Biochemist: The target is large ribosomal subunit protein uL23 from unclassified Candidatus Melainabacteria: MAKNISDIIIKPLITEKSTALSQFNKYTFEVAKDASKSAIKNAFEVIFPDRKIKGIQTIKIKGHRRRTKAGYKLPIDSKKAVLTIEGPRIEYFPEVS

The starting nanobody, numbered sequentially along the chain, is: QVQLQESGGGLVQPGGSLRLSCAASGDFSSIDVVGWYRQAPGHQRELVAVKVSDGFITYTESVKGRFTISRDNARKMVYLQMNSLKPEDTAVYYCNANTYRIYGDKPYYKAYWGQGTQVTVSS

Co-folded model of the target and the binder:
């Protein structure tokens, strides 16, 4: 089955740590858990064709159950990618309807 | 195949607003990433805004808070609302659309560009 960009690059992660890393041109994204480094790199080159990706690190994130009023949700594993990208600082915004 | 045509450029005073439109023909539903780029004379083309389908939006810092990218799939349109325009926003603005797929480990990539629309902000 073919995967598109949304199946590989899910969303930017905005935390204290990722914000601090952005000062060193390192940007953190949630990515598909089964995405390879090369698939992630190719997807970012489509999104940011005027940027050179110097490096990429991937980190698996184990899911956890959480209590809701409807019961427990199933654990969902994820992966994050920290990309070192040349060029002007990149700033992200959630989609606004 | 997708073809893109920009419109809505023109001459505007500082502080004014313009809405750029990008009409797509062809298979717009296959497009994963839409964007707006601009090029001033003597400069390289630079990113203005990028919108990833079902994902996130990014803007270059100089337009943050002033410009808004949007996409209308039913009308096959991409828009750039430009508010609080400044003389440094003067450029030809280009609509961009990209398709990206991975078949196993084999990527497929196709980029589409419009011909551009001139935006001039008088000083």
């Amino acid at each position: 089955m073919a995967k598109n960009i949304s199946d590989i690059i899910i969303k930017p992660l905005i935390t204290e740590k990722s914000t601090a890393l952005s000062q060193f041109n390192k940007y953190t994204f949630e990515v598909a858990k089964d995405a390879s480094k090369s698939a992630i790199k190719n997807a970012f080159e489509v999104i940011f064709p005027d940027r050179k990706i110097k490096g990429i690190q991937t980190i698996k994130i184990k899911g956890h159950r959480r209590r809701t009023k409807a019961g427990y949700k199933l654990p969902i594993d994820s992966k994050k990618a920290v990309l070192t990208i040349e060029g002007p600082r990149i700033e992200y915004f959630p989609e606004v309807s | 195949q997708v073809q893109l045509q920009e419109s809505g450029g023109g001459l505007v005073q500082p502080g004014g607003s313009l809405r750029l439109s990008c009409a797509a023909s062809g298979d717009f539903s296959s497009i994963d990433v839409v964007g707006w780029y601009r090029q001033a004379p003597g400069h390289q083309r630079e990113l203005v805004a990028v919108k990833v389908s079902d994902g996130f939006i990014t803007y270059t810092e100089s337009v943050k808070g002033r410009f808004t990218i949007s996409r209308d799939n039913a009308r096959k349109m991409v828009y750039l609302q430009m508010n609080s325009l400044k003389p440094e926003d003067t450029a030809v603005y280009y609509c961009n659309a990209n398709t990206y797929r991975i078949y196993g480990d084999k990527p497929y990539y196709k980029a589409y560009w419009g011909q551009g629309t001139q935006v001039t902000v008088s000083s």

Structural biologist: All the structures and effects on binding here come from prediction, and none from a laboratory measurement.

Biochemist: In the first trial, is N98→K/Y109→K predicted to gain affinity?

Structural biologist: Yes, predicted affinity improves, making this the parent. Both CDR3 positions keep their contact with target V46, and K98 also reaches target P49. Lysine's long hydrocarbon stem may suit that nonpolar surface, though neither mutation is tested alone.

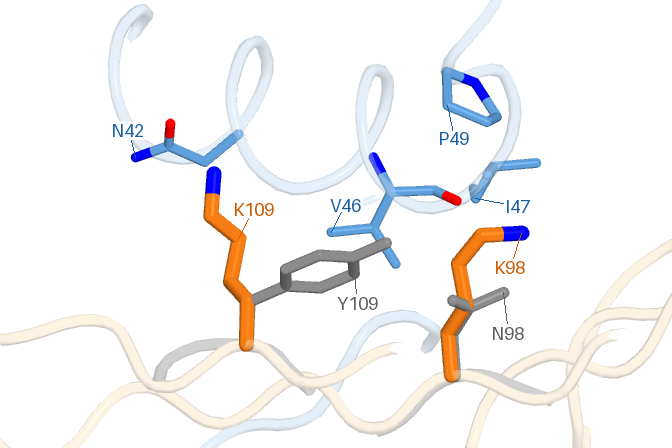
N98→K/Y109→K near target V46 and P49, with old side chains gray, new ones orange and target residues blue. In every panel, a dashed line is a polar contact in that particular model; the discussion ignores those that don't recur across predictions.

Biochemist: Suppose I say I102→V/A111→F would impair recognition. True?

Structural biologist: Not true; modelled recognition improves, and both are carried forward. In CDR3, V102 gives up isoleucine's contact with target I8 but keeps the backbone hydrogen bond to target K3. A111 has no steady partner, whereas F111 lies against target V46 and P49, plausibly covering more of that hydrophobic patch.

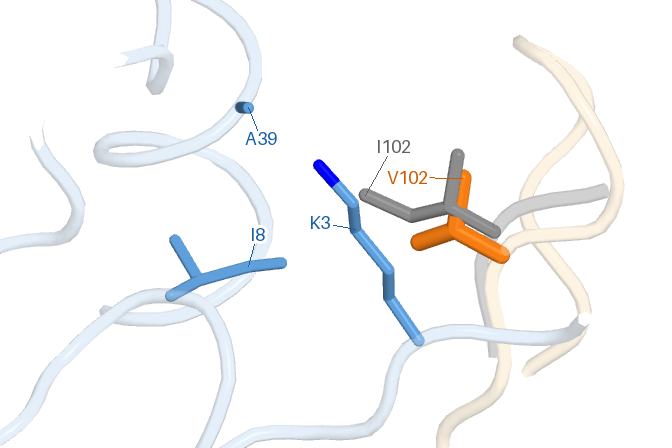
I102→V beside target K3, I8 and A39.

Biochemist: How would you tag F56→T/F111→Y: better, worse or tie?

Structural biologist: Far worse, with no reliable binding mode predicted. In the parent, F56 of CDR2 sits against target P12, F29 and I47. Threonine is probably too small and polar to replace it, while tyrosine adds a hydroxyl near target V46 and P49. Either could be responsible.

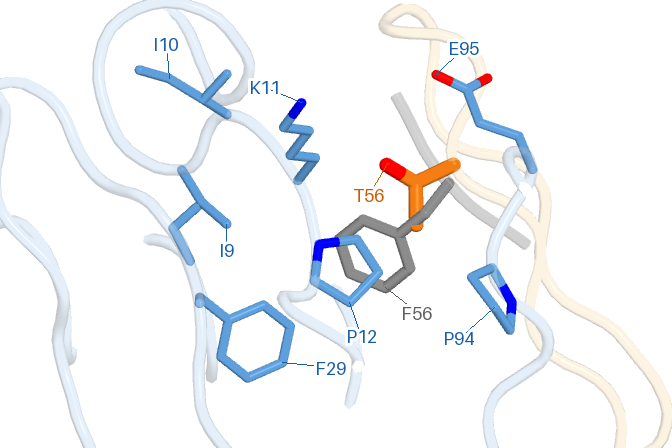
F56→T with target I9, P12 and F29.

Biochemist: Would D54→W/I57→T be preferred over the parent?

Structural biologist: No, the parent is predicted to bind better. In CDR2, D54 only grazes target S6, while W54 rests on target S6 and I9 and hydrogen-bonds to the latter's backbone. T57 preserves isoleucine's backbone bond to target F93. However, binder V52 loses target I5 and binder F111 loses target P49, so the new contacts may come at a cost elsewhere.

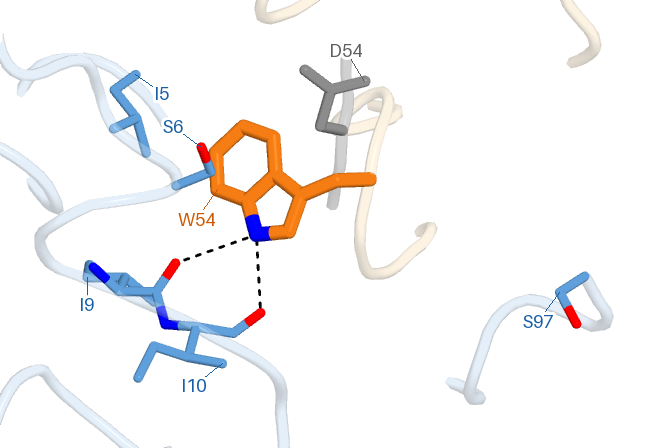
D54→W near target S6 and I9.

Biochemist: Does V52→Y/R101→W/F111→Y make a better binder?

Structural biologist: No, a much worse one by prediction, and it cannot be placed confidently on the target. The parent's V52, in CDR2, fits against target I5 and I47, and its R101, in CDR3, against target A2 and N4. Bulky rings may crowd those sites. F111→Y again accompanies a lost pose, but again it has company.

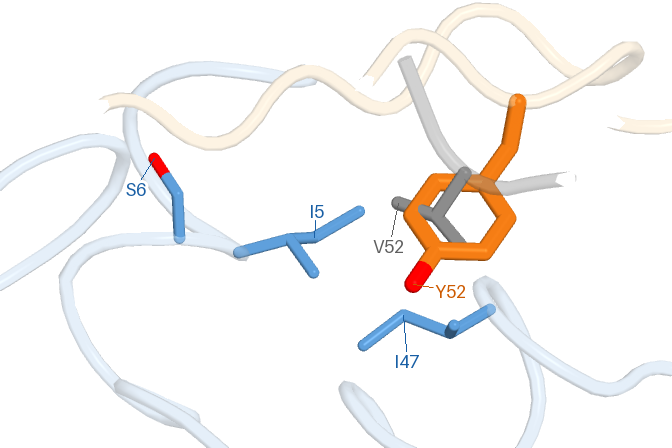
V52→Y among target I5, S6 and I47.

Biochemist: Is Y100→L/F111→P a weaker or stronger partner?

Structural biologist: Much weaker, the prediction suggests. In CDR3, L100 retains tyrosine's contacts with target I5, A43 and V46, dropping only N42. P111 holds neither target V46 nor P49, and binder Y59 loses its backbone bond to target E91. I suspect the proline, which removes the aromatic ring and constrains the backbone.

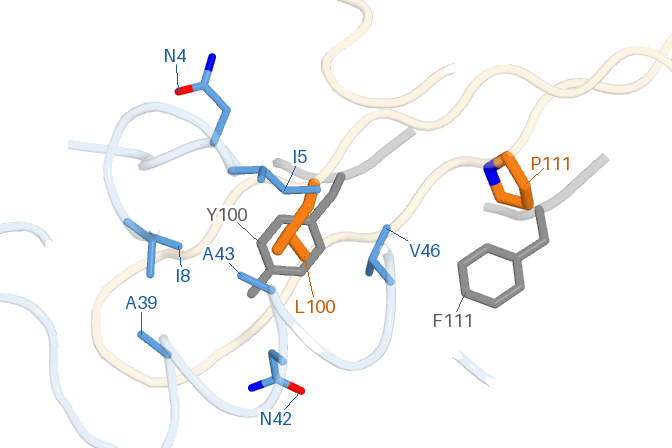
Y100→L/F111→P with target I5, N42, A43 and V46.

Biochemist: Would F56→L/T58→E raise affinity?

Structural biologist: No, predicted affinity falls sharply, and the pose becomes uncertain. Leucine may fill the site at target P12, F29 and I47 less well than phenylalanine. The parent's T58, also in CDR2, touches target F48, I90 and Y92, a hydrophobic setting where a carboxylate could be costly.

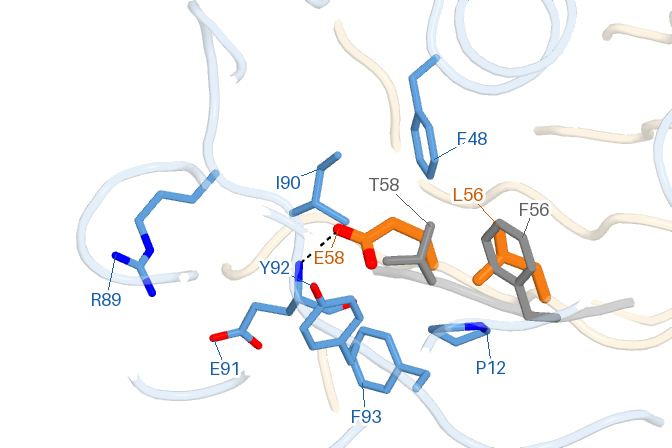
F56→L/T58→E near target P12, F48, I90 and Y92.

Biochemist: True or false: F56→H/K98→V/Y100→Q would impair recognition.

Structural biologist: True, severely, in the model; no dependable complex emerges. Histidine and glutamine bring polar groups to the largely nonpolar sites around target F29 and I5, respectively. Valine shortens the side chain that reaches target V46 and P49. With those sites disturbed together, I cannot apportion the loss.

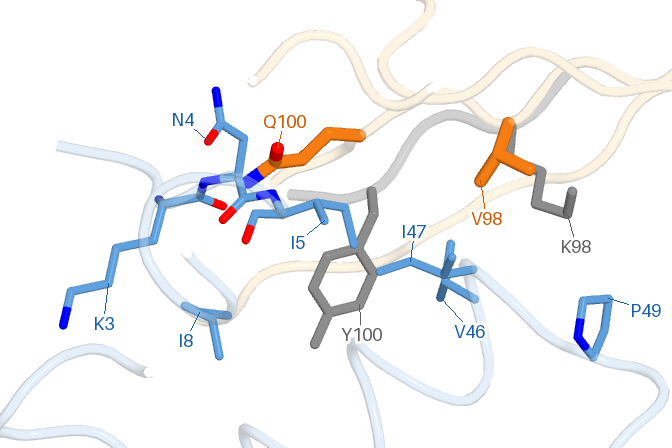
Y100→Q and K98→V laid onto the earlier design's pose, near target I5, V46 and P49.

Biochemist: Better, worse or tie for D32→S/G55→R?

Structural biologist: Better, as computed, so this becomes the parent. In CDR1, D32 only brushes target N4 and I5, whereas S32 hydrogen-bonds to N4. In CDR2, R55 lies against target K11, where glycine hardly touches the target at all. That brings like charges together, and binder K51 loses its salt bridge to target E95, so the contacts explain the gain only partly.

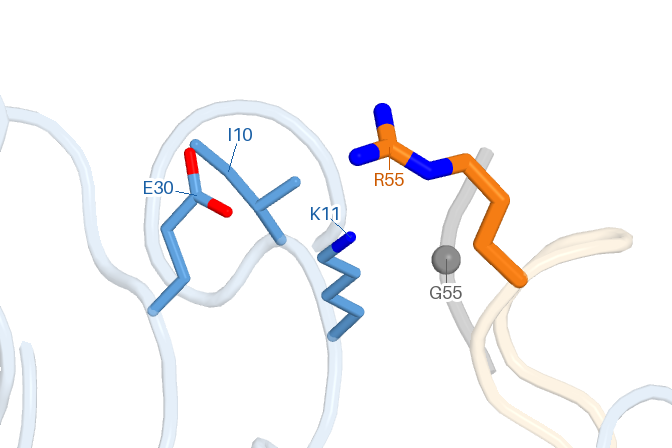
G55→R near target I10, K11 and E30, with the old binder laid onto the new pose.

Biochemist: Would V52→T/Y100→W engage the target better than the parent?

Structural biologist: No, the prediction favors the parent. T52 keeps valine's contacts with target I5 and I47 but puts a hydroxyl against them, which may be unfavorable. W100 retains target I5 and V46 and trades N42 for N4 and I8. The larger ring evidently does not secure a gain for this pair.

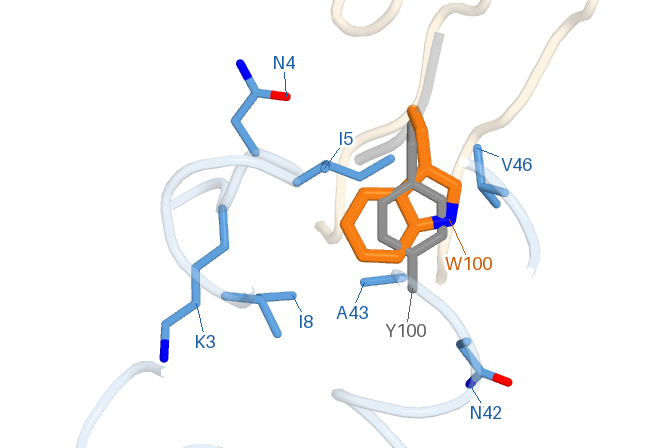
Y100→W among target N4, I5, I8 and V46.

Biochemist: Is the binder any better with I57→E/Y100→L?

Structural biologist: No, it is predicted to be worse. L100 keeps tyrosine's contacts and adds target A43. E57, like the isoleucine, only skims the region around target F93. Its neighbors do shift: binder F56 loses target I47, and binder R55 leaves target K11. The glutamate may unsettle CDR2, although that is an inference.

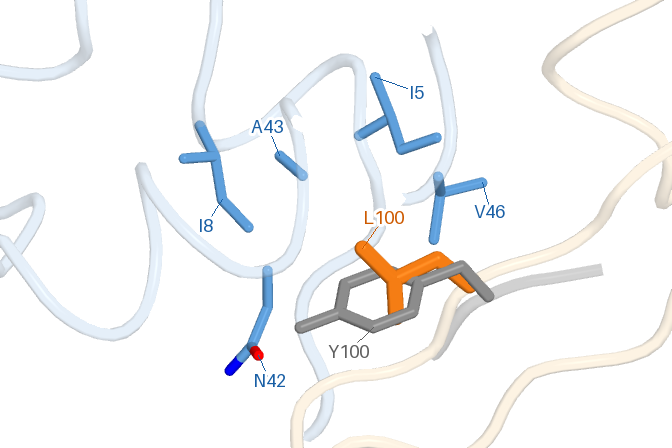
Y100→L with target I5, N42, A43 and V46.

Biochemist: Does K98→E/R101→T give a weaker or stronger partner?

Structural biologist: Far weaker, it appears, with no trustworthy pose predicted. Both mutations remove positive charge from CDR3. Glutamate puts a carboxylate where lysine lies along target V46 and P49, and threonine shortens the side chain touching target A2. The charge reversal is a plausible cause, but it isn't isolated.

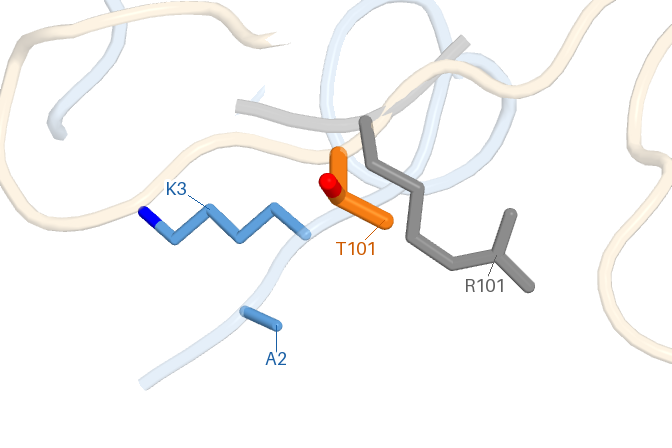
R101→T beside target A2 and K3.

Biochemist: Is D54→R/T58→A an affinity gain?

Structural biologist: Yes, computed affinity rises, and we have a new parent. D54 scarcely meets target E95, while R54 rests against it, a better match of charges. A58 keeps threonine's contact with target F48 and exchanges F93 for Y92. Binder Y59 regains its backbone bond to target E91, perhaps because the smaller neighbor lets the chains approach.

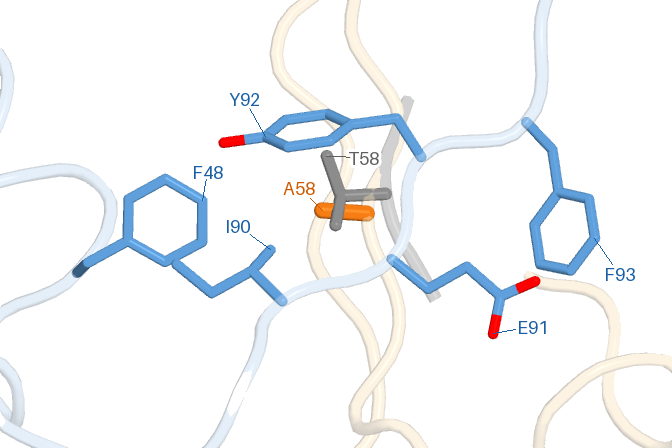
T58→A near target F48, E91, Y92 and F93.

Biochemist: I57→F/A58→Y would impair recognition. Is that true?

Structural biologist: True, according to the prediction. F57 reaches target P94 and V96, which isoleucine does not, and Y58 spreads over target F48, I90, E91 and F93. Yet binder Y59 loses both its backbone bond to target E91 and its contact with target F93. The added bulk may disrupt backbone pairing along this target strand.

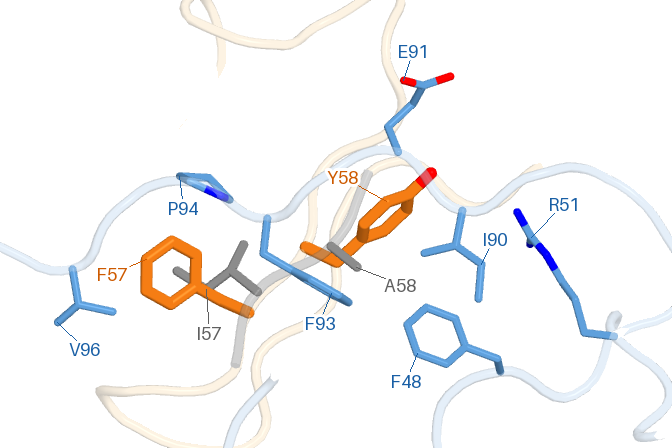
A58→Y and I57→F with target F48, E91, F93 and P94.

Biochemist: Which tag fits S32→T/R54→P/K109→R: better, worse or tie?

Structural biologist: Worse, in the model. T32 touches target N4 without serine's hydrogen bond. P54 replaces arginine's packing on target E95 with a backbone bond, and R109 loses lysine's faint contact with target V46. Binder K64, in the framework, also loses its salt bridge to target E91. Several small losses may add up.

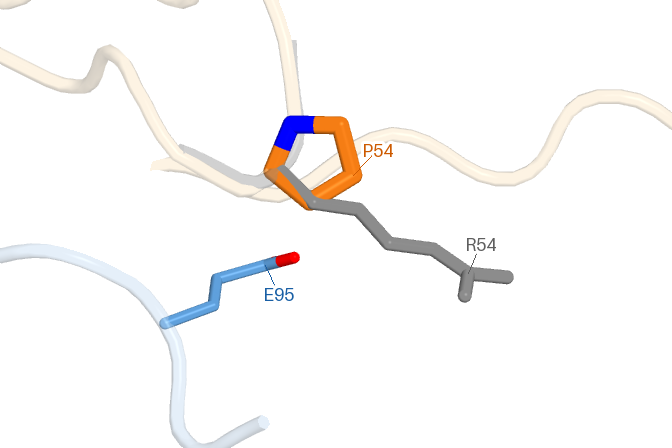
R54→P beside target E95.

Biochemist: Would S32→D/S53→E/Y100→L be preferred over the parent?

Structural biologist: Yes, it is predicted to bind better and takes over as parent. The restored D32 touches target I5 instead of bonding to N4. L100 adds target A43 to I5 and V46. In CDR2, S53 just grazes target I10, while E53 sits near target E95, an unpromising pairing of like charges. However, binder K51 regains its salt bridge to that glutamate, and framework Y37 and L47 engage target D50. Leucine's earlier setbacks may therefore reflect the accompanying mutations.

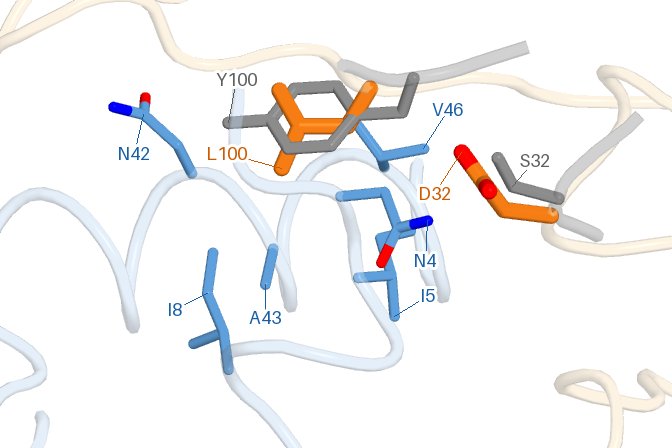
Y100→L and S32→D near target N4, I5, A43 and V46.

Biochemist: Does R54→S/R55→A/Y103→R improve the binder?

Structural biologist: No, it is predicted to be about the same, so the parent stays. The parent's R55 now touches target S6 and I10 and hydrogen-bonds to the backbones of target S6 and I9. Alanine loses all that, but positions 54 and 55 both keep backbone bonds to target E95, which may matter more. In CDR3, R103 loosens tyrosine's contact with target A2.

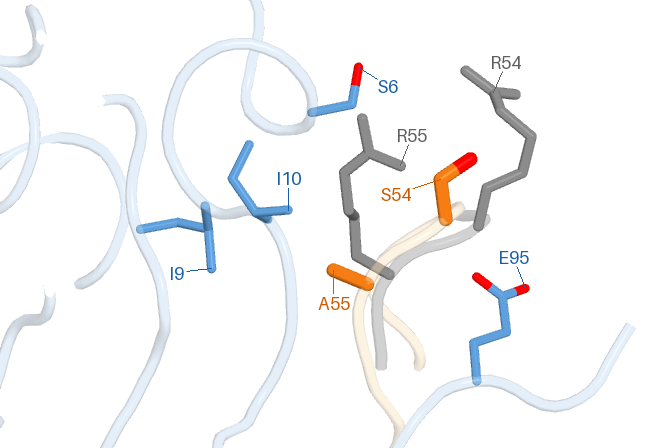
R55→A and R54→S with target S6, I9, I10 and E95.

Biochemist: Is R55→T/Y103→M weaker or stronger?

Structural biologist: Apparently neither, by prediction, and the parent is retained. T55 gives up arginine's side-chain bonds, touches target I9 and keeps the backbone pairing with target E95. Binder R54 picks up a hydrogen bond to target S6, possibly compensating. M103 contacts target A2 as tyrosine does.

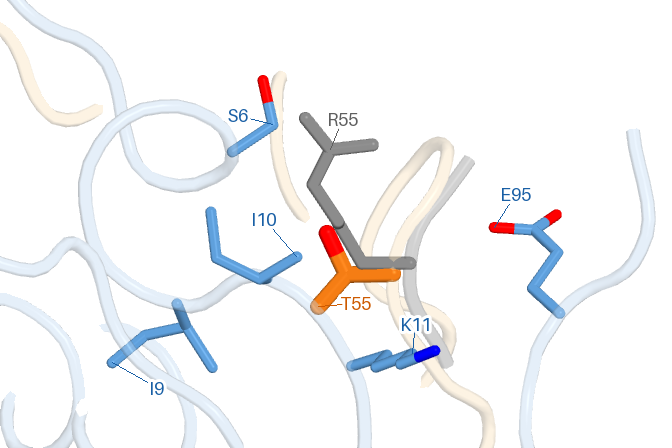
R55→T near target S6, I9 and E95.

Biochemist: Does R55→G/R101→S/V102→I gain affinity?

Structural biologist: No, predicted affinity is essentially unchanged, so none is kept. G55 still pairs with the backbone of target E95, and binder R54 again bonds to target S6. S101 weakens arginine's contacts with target A2 and N4. I102 keeps valine's backbone bond to target K3 and adds target A39. These side chains seem to have some freedom.

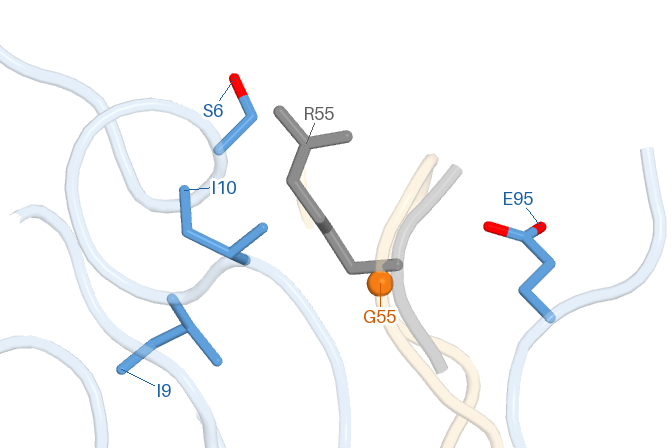
R55→G with target S6, I9, I10 and E95.

Biochemist: Which design comes out best overall?

Structural biologist: The parent made by S32→D/S53→E/Y100→L. It has a confidently modelled interface and is predicted to bind far better than the starting nanobody: QVQLQESGGGLVQPGGSLRLSCAASGDFSSIDVVGWYRQAPGHQRELVAVKVERRFIAYTESVKGRFTISRDNARKMVYLQMNSLKPEDTAVYYCNAKTLRVYGDKPYKKFYWGQGTQVTVSS

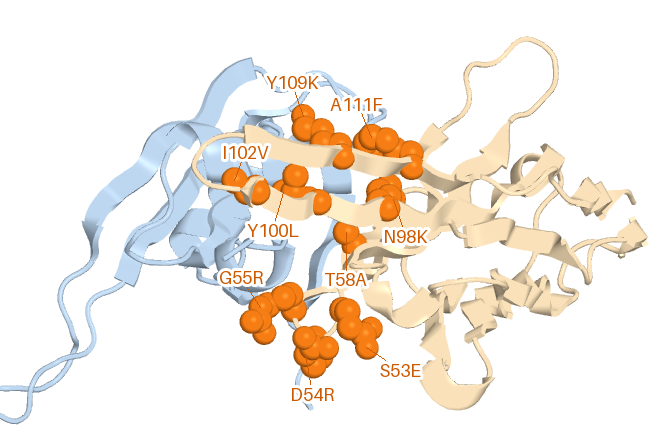
The final complex, with the target pale blue, the binder pale orange and side chains that differ from the start as orange spheres.

Biochemist: So what does this target want from a binder?

Structural biologist: The predictions favor nonpolar cover for its hydrophobic patches. Binder F56 meets target P12, F29, I47 and F48, with a compact V52 against target I47. Binder L100 covers target I5, A43 and V46, while the long K98 and aromatic F111 share target V46 and P49.

They also favor backbone pairing of binder residues 55, 57 and 59 with target E95, F93 and E91, and of binder 102 with target K3. Isoleucine at 57 and a small alanine at 58 suit that arrangement. Around the edge, binder K51, E61 and K109 form salt bridges with target E95, R89 and E45, respectively. Binder positions 55 and 103 appear tolerant of different side chains.

The predictions argue against replacing F56 or F111, adding bulk or polarity at 52, putting large rings at 57 and 58, or placing glutamate at 57, 58 or 98. Since every trial combines mutations, these preferences are inferred from the overall pattern.